Substitutions in an antibody Fv against a DUF1353 domain-containing protein

Target, a DUF1353 domain-containing protein from Lentisphaerota (possibly one domain of it): MKIDVHKEDDRGNVYTLLEPLEYMGLTIPAGFESDGASVPRFFWQLVFPPGDSKALHAAFVHDYIYRTHPAGWTRADADKAFRELLIAGGIPARRANLAYYGVRWFGGGSWKEGKK

Starting Fv, numbered sequentially along each chain: VH: EVQLVESGGGLVQPGGSLRLSCAASEFISDEQAFSWVRQAPGKGLEWVSVILSESFSLYADSVKGRFTISRDSSKNTLYLQMNSLRAEDTAVYYCARHEPPLYLAYWGQGTLVTVSS VL: DIQMTQPPSPLFASVGDRVTITCRASQSISSYLAWYQQKPGKAPKLLIYKASNLQSGVPSRFSGSGSETEFTLTISSLQPDDFATYYCQQHLTFILTFGQGTKVEIK

Backbone model:
């Protein structure tokens, strides 16, 4: 996965996808920007520690689904994918579960802000 | 409306064990979260444990390793298994159901546990 | 863990008084704060969640405000039924923490 990183004063680090990302029938287009907004901020230290890229794949997929509501994907599906991608990226299972329950219990607002 | 009824409290000696039950009036699913909260006589509320799913639970440090929260969906019942009980575990124990985002919306009336020689 | 601090009890008041109870968090909890009322021998009852959202069935004389680390429960005109202990609780994390409680007693 090839990405670019820049800082925005109102968003912090913003990651831009340089090539399309395929996941389970989804194609996330090049140019898609991810800032972890679909993950509640108080869980960011758990998932996105500075200089650690292990969660970036999960963040791109989760932000994309939350923002675009792709056909056939529910919020529950996105949250399960988030956990699986965190684990696959090398996040320990206990931390991935905490992050998963974080988005399950606190992610409803971010989901509603997305449109499809 | 959700109704929660705790039972299983009583007098037990230090080092003993006790299992508390919490019966729910509505179906308990694995997507619902429940906590046990206790209150020692004349004291404030203290969170004890939460069950987020059948395979994921968290505990207060004061009870970690001694208490186990569980559920049996076939009986619509939540449990708290308490082992190696100490005098400081004496309290009224409440079960409560969470609503998103994680506040405790529904409470039982509590069951008293007394740990004394 | 996030520590929640309430002022010392009791708080003495008369029927009709405007009563204000404060709660302070040891770190920012955004607006994820709940208020509970408890009467002697009874279970706690939810009044307010997310700092300012009134639970269904709770009288409109109860209101909540604040964010980050400082929160307030207000009873606009104290009624006889309102003499009770009030607990704040952060619901930001899965490790829940309560304030010590503030007991409202008759003056």
């Amino acid at each position: 996965m090839k990405i670019d990183v820049h800082k925005e004063d109102d968003r912090g680090n913003v990651y831009t996808l340089l090539e399309p990302l395929e996941y389970m029938g989804l194609t996330i287009p090049a140019g898609f920007e991810s800032d972890g907004a679909s993950v509640p901020r108080f869980f960011w230290q758990l998932v996105f520690p500075p200089g650690d890229s292990k969660a970036l794949h999960a963040a791109f997929v989760h932000d994309y689904i939350y923002r675009t509501h792709p056909a056939g994907w529910t919020r529950a599906d996105a949250d399960k994918a988030f956990r699986e991608l965190l684990i696959a990226g090398g996040i320990p299972a206990r931390r991935a579960n905490l992050a998963y329950y974080g988005v399950r219990w606190f992610g409803g607002g971010s989901w509603k802000e997305g449109k499809k | 409306e959700v109704q929660l009824v705790e039972s299983g409290g009583g007098l037990v000696q230090p080092g003993g064990s006790l299992r508390l039950s919490c019966a729910a009036s509505e179906f308990i699913s694995d997507e619902q979260a429940f906590s046990w909260v206790r209150q020692a006589p004349g004291k404030g509320l203290e969170w004890v444990s939460v069950i987020l799913s059948e395979s994921f639970s968290l505990y207060a440090d004061s009870v970690k390793g001694r208490f186990t929260i569980s559920r049996d969906s076939s009986k619509n019942t939540l449990y708290l298994q308490m082992n190696s009980l100490r005098a400081e575990d004496t309290a009224v124990y409440y079960c409560a159901r969470h609503e998103p985002p994680l506040y405790l919306a529904y409470w039982g009336q509590g069951t008293l546990v007394t740990v004394s020689s | 863990d996030i520590q929640m601090t309430q002022p010392p009890s009791p708080l003495f008041a008369s029927v009709g008084d405007r009563v204000t109870i404060t709660c302070r968090a040891s770190q920012s909890i955004s607006s994820y704060l709940a208020w509970y009322q408890q009467k002697p021998g009874k279970a706690p009852k939810l009044l307010i969640y997310k700092a300012s959202n009134l639970q269904s069935g709770v009288p409109s004389r109860f209101s909540g405000s604040g964010s980050e680390t400082e929160f307030t429960l207000t009873i606009s005109s104290l009624q006889p039924d309102d003499f009770a202990t009030y607990y704040c609780q952060q619901h930001l994390t899965f490790i829940l923490t309560f304030g010590q409680g503030t007991k409202v007693e008759i003056k």

The site is helical and rich in aromatic residues. Heavy-chain Ala33, His98, Pro100 and Leu102 surround target Trp105, while heavy-chain Leu52, Ser53 and Phe56 meet target Tyr101. Light-chain Tyr32, Leu92 and Phe94 together cover target Phe42, Phe43 and Phe106. All structures and binding changes are computed predictions, not laboratory measurements.

1. Heavy-chain proline 100 to glutamate likely favors complex formation. Proline rests against target Trp105; glutamate keeps that contact and adds a salt bridge to target Arg75 and a hydrogen bond to the target Gly108 backbone. These polar partners plausibly explain the gain. The variant becomes the parent, the best design so far.

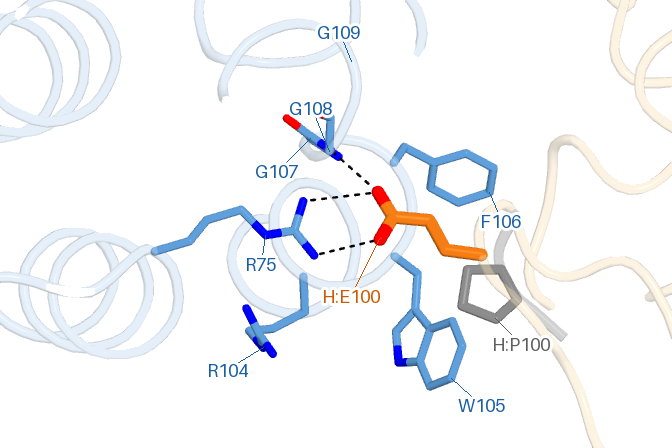
Heavy-chain proline 100 (gray) to glutamate (orange), with target Arg75, Trp105 and Gly108 (blue). Dashes in these pictures mark polar contacts in a single prediction; the text follows the consensus of the predictions, so the two can differ.

2. With heavy-chain leucine 102 to phenylalanine, predicted binding weakens sharply. Leucine lies against target Trp105 and Phe106. The variant cannot be placed reliably, so contacts do not explain why the ring fares poorly in this parent.

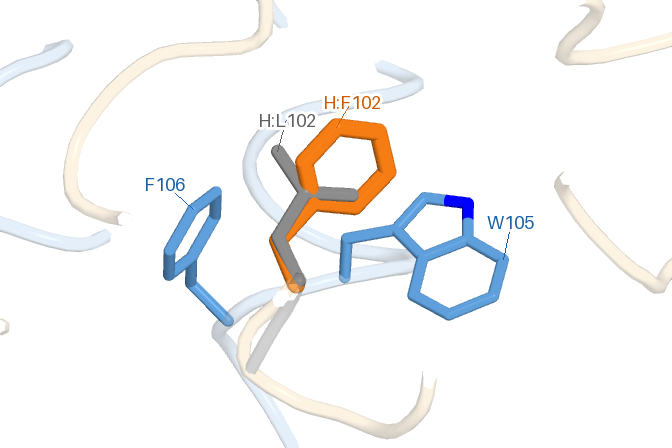
Heavy-chain leucine 102 to phenylalanine, overlaid on the parent's pose, with target Trp105 and Phe106.

3. The light-chain phenylalanine 94 to tyrosine variant is expected to associate far less readily than the parent. Phenylalanine sits among target Phe43, Tyr101, Trp105 and Phe106. A hydroxyl may suit this largely nonpolar patch poorly, though the variant's pose is uncertain.

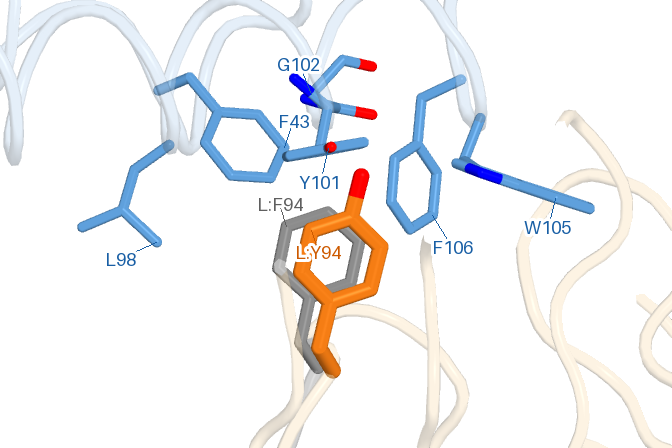
Light-chain phenylalanine 94 to tyrosine, overlaid on the parent's pose, with target Phe43, Tyr101 and Phe106.

4. The binder with heavy-chain alanine 33 to valine is a much weaker predicted hit than the parent. This CDR-H1 alanine touches target Trp105. No dependable pose emerges, but a branched side chain may crowd the indole.

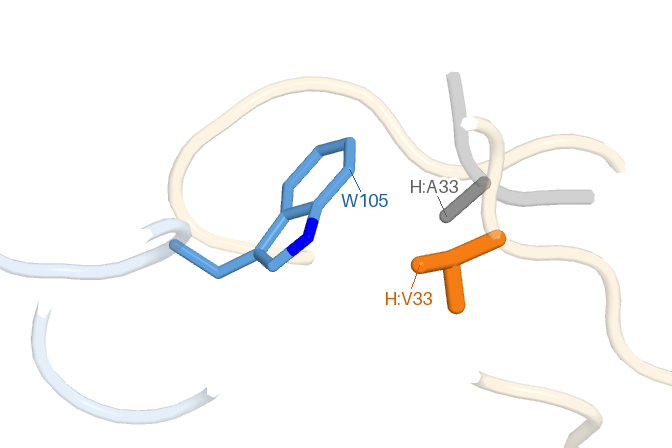
Heavy-chain alanine 33 to valine, with target Trp105.

5. Modelling indicates that light-chain threonine 93 to asparagine strengthens the interface. Both polar side chains contact target Phe42 from CDR-L3, leaving the gain unexplained. The substitution is carried forward.

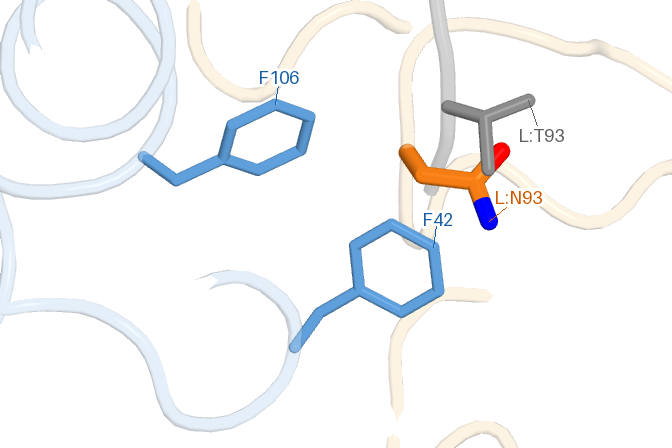
Light-chain threonine 93 to asparagine, with target Phe42 and Phe106.

6. This trial changes heavy-chain leucine 102 to lysine, and predicted affinity worsens greatly. The new pose is unresolved, but burying a charge where leucine meets target Trp105 and Phe106 is probably costly.

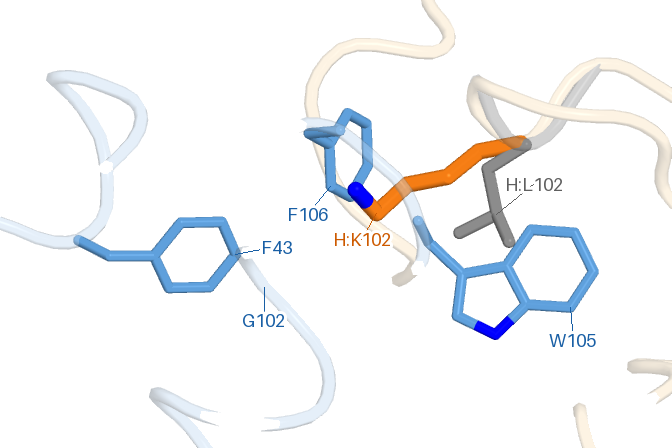
Heavy-chain leucine 102 to lysine, overlaid on the parent's pose, with target Trp105 and Phe106.

7. Heavy-chain alanine 33 to threonine is predicted to strongly disfavor complex formation. Like valine, threonine branches near the backbone and yields no reliable pose, suggesting little room beyond alanine's methyl beside target Trp105.

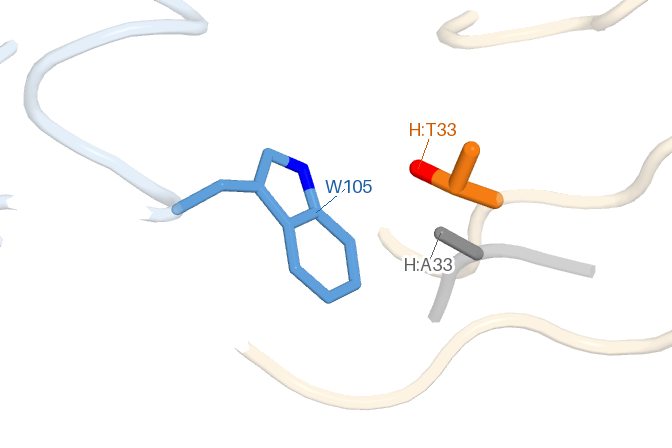
Heavy-chain alanine 33 to threonine, with target Trp105.

8. With heavy-chain glutamate 100 to aspartate, computed binding weakens greatly. Aspartate keeps the charge but is one methylene shorter, perhaps too short to reach target Arg75 and Gly108 past Trp105 as glutamate does. The pose is too uncertain to confirm this.

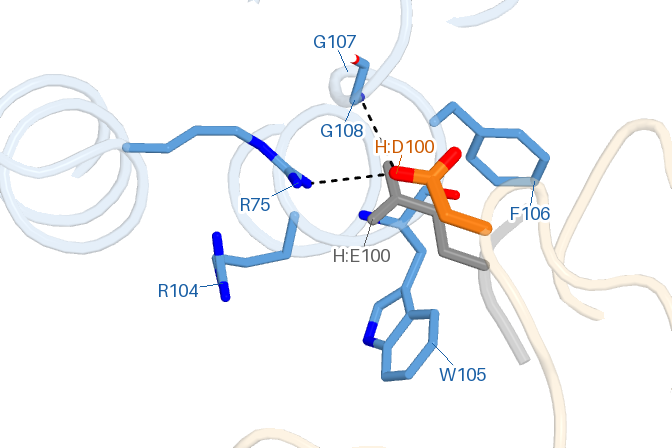
Heavy-chain glutamate 100 to aspartate, with target Arg75, Trp105 and Gly108.

9. The heavy-chain leucine 58 to glycine variant is expected to associate less readily than the parent. Leucine only grazes target Arg94, and glycine makes no stable contact. Heavy-chain Phe56 and His98 also lose target Asn97 and Trp105, respectively, so leucine may help support the binding surface.

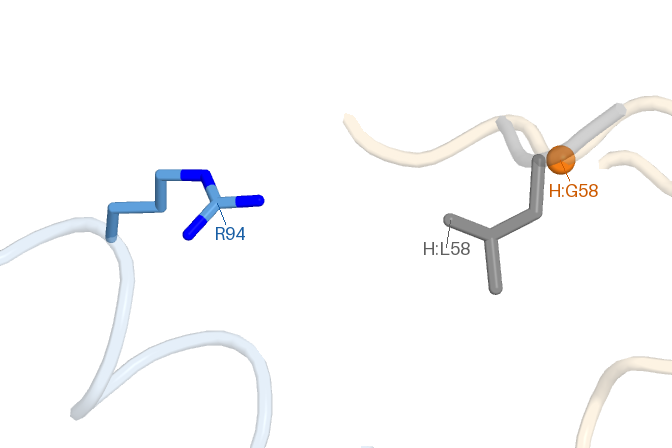
Heavy-chain leucine 58 to glycine, with target Arg94.

10. The binder with heavy-chain leucine 52 to phenylalanine and light-chain leucine 92 to alanine is a stronger predicted hit. Where leucine meets only target Tyr101, the larger CDR-H2 ring also reaches target Trp105. Light-chain Ala92 trades leucine's packing against target Phe42 for glancing contact with Phe42 and Phe106. Heavy-chain Glu31 gains a salt bridge to target Arg104, while heavy-chain Ser53 loses its packing against target Tyr101. Neither substitution can be credited alone, and both enter the parent.

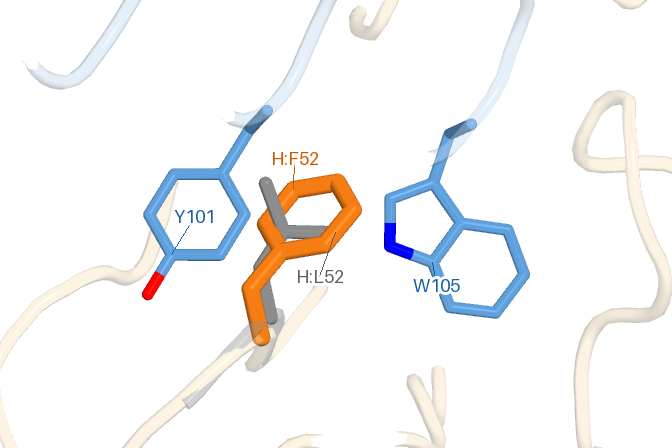
Heavy-chain leucine 52 to phenylalanine, with target Tyr101 and Trp105.

11. Modelling indicates that heavy-chain leucine 102 to valine severely weakens the interface. The shorter side chain keeps target Phe106 but loses Trp105, which probably outweighs a new contact between light-chain Phe94 and target Gly102.

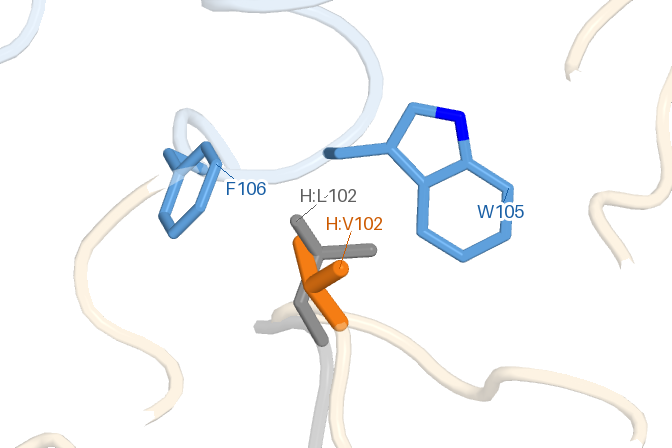
Heavy-chain leucine 102 to valine, with target Trp105 and Phe106.

12. This trial pairs heavy-chain glutamate 100 to tryptophan with heavy-chain leucine 102 to tyrosine, and predicted affinity falls steeply. The carboxylate that pairs with target Arg75 disappears, and two large rings may crowd target Trp105 and Phe106. The pose is uncertain, and the effects cannot be separated.

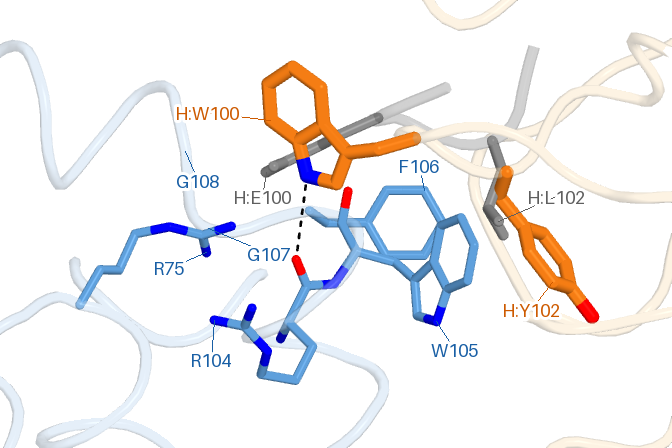
Heavy-chain glutamate 100 to tryptophan and leucine 102 to tyrosine, with target Arg75, Trp105 and Phe106.

13. Heavy-chain phenylalanine 56 to glutamine with light-chain phenylalanine 94 to tyrosine is predicted to strongly disfavor complex formation. Glutamine keeps target Tyr101 but exchanges Leu98 for Asn97. Tyrosine hydrogen-bonds to the target backbone at Leu98 and Gly102 but loses Phe106. The new bonds apparently fail to repay the lost nonpolar packing, though each substitution's share is unknown.

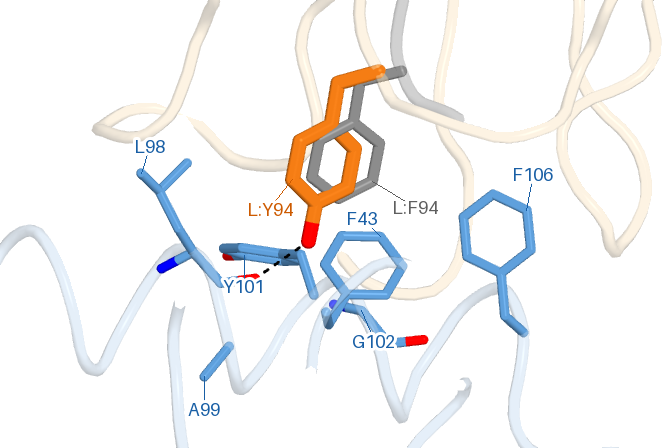
Light-chain phenylalanine 94 to tyrosine, with target Leu98, Gly102 and Phe106.

14. With heavy-chain leucine 102 to phenylalanine, predicted binding improves, and the substitution is kept. Like leucine, the ring contacts target Trp105 and Phe106, possibly offering them a broader surface. Heavy-chain Leu58 gains target Leu98, while heavy-chain Ser53 loses its hydrogen bond to target Tyr101. The reversal from trial 2 suggests that the substitutions from trials 5 and 10 help accommodate the ring, although the contacts do not show which matters.

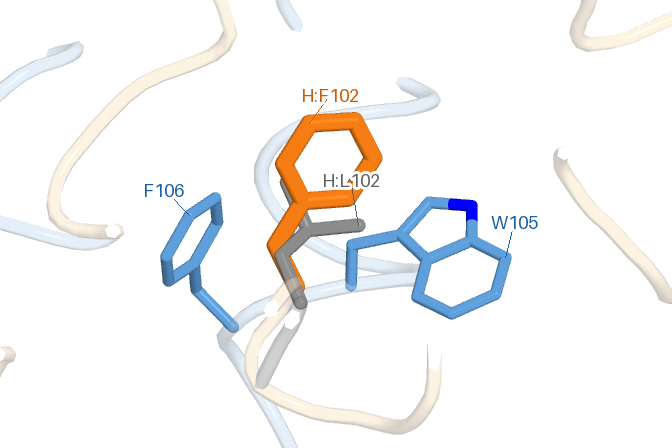
Heavy-chain leucine 102 to phenylalanine, with target Trp105 and Phe106.

15. The light-chain asparagine 93 to leucine variant is expected to associate about as readily as the parent, which is retained. Asparagine now only brushes target Phe106, and leucine brushes both Phe42 and Phe106. Light-chain Ser30 gains contact with target Phe42 without evident benefit.

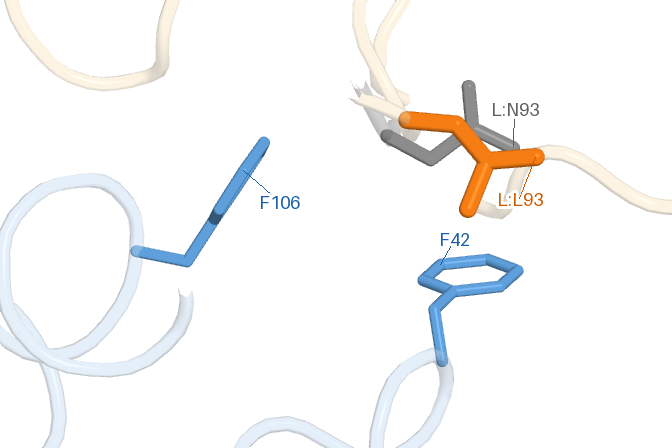
Light-chain asparagine 93 to leucine, with target Phe42 and Phe106.

16. The binder with heavy-chain phenylalanine 102 to glycine and light-chain isoleucine 95 to arginine is a far weaker predicted hit. Glycine loses target Phe106 and scarcely reaches Trp105, while neither residue at light-chain 95 steadily touches the target. Heavy-chain Leu58 loses target Leu98, although heavy-chain Glu31 gains a salt bridge to target Lys80 and light-chain Phe94 gains target Trp105. Removing the ring is a plausible cause, but arginine may contribute.

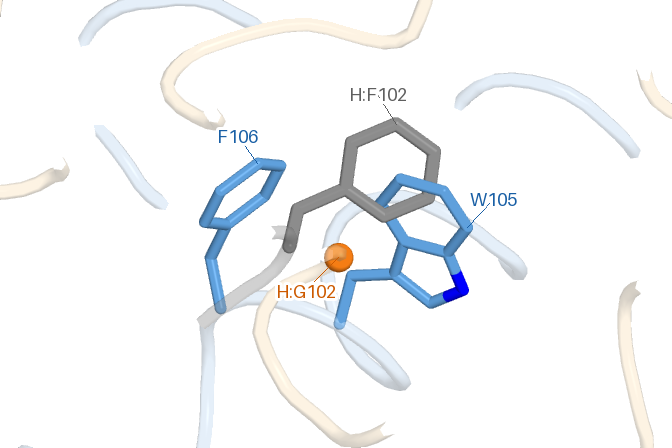
Heavy-chain phenylalanine 102 to glycine, with target Trp105 and Phe106.

The best design comes from trial 14 and carries heavy-chain Phe52, Glu100 and Phe102 with light-chain Ala92 and Asn93. Its interface is confidently modelled, and its predicted binding is far better than the starting design's.

Final sequence: VH: EVQLVESGGGLVQPGGSLRLSCAASEFISDEQAFSWVRQAPGKGLEWVSVIFSESFSLYADSVKGRFTISRDSSKNTLYLQMNSLRAEDTAVYYCARHEEPFYLAYWGQGTLVTVSS VL: DIQMTQPPSPLFASVGDRVTITCRASQSISSYLAWYQQKPGKAPKLLIYKASNLQSGVPSRFSGSGSETEFTLTISSLQPDDFATYYCQQHANFILTFGQGTKVEIK

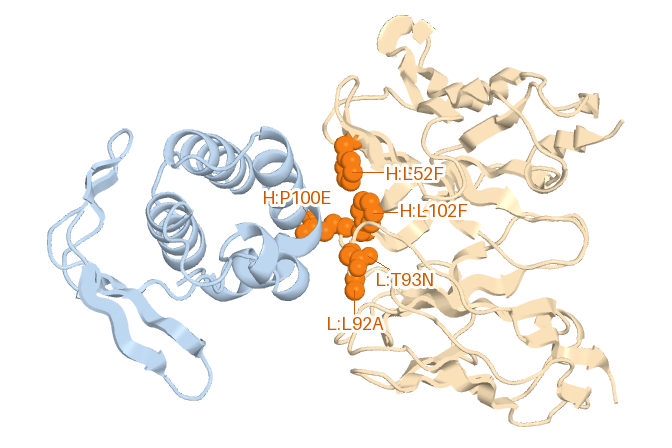
The final complex, with the target pale blue, the binder pale orange and substituted side chains as orange spheres.

The predictions favor a binder that covers target Tyr101, Trp105 and Phe106 with nonpolar rings: phenylalanine at heavy-chain 52, 56 and 102 and light-chain 94, though the changes at 52 and 56 are tested only in pairs. Heavy-chain 102 appears to need a hydrophobic side chain reaching both target Trp105 and Phe106, with phenylalanine surpassing leucine only in the later parent. Around this core, they favor glutamate at heavy-chain 100 to reach target Arg75, a small alanine at heavy-chain 33 and leucine at heavy-chain 58. Light-chain 93 accepts asparagine or leucine. They disfavor tyrosine at light-chain 94 and, in the heavy chain, branching at 33, glycine at 58, a shorter acid at 100, and short or positively charged side chains at 102.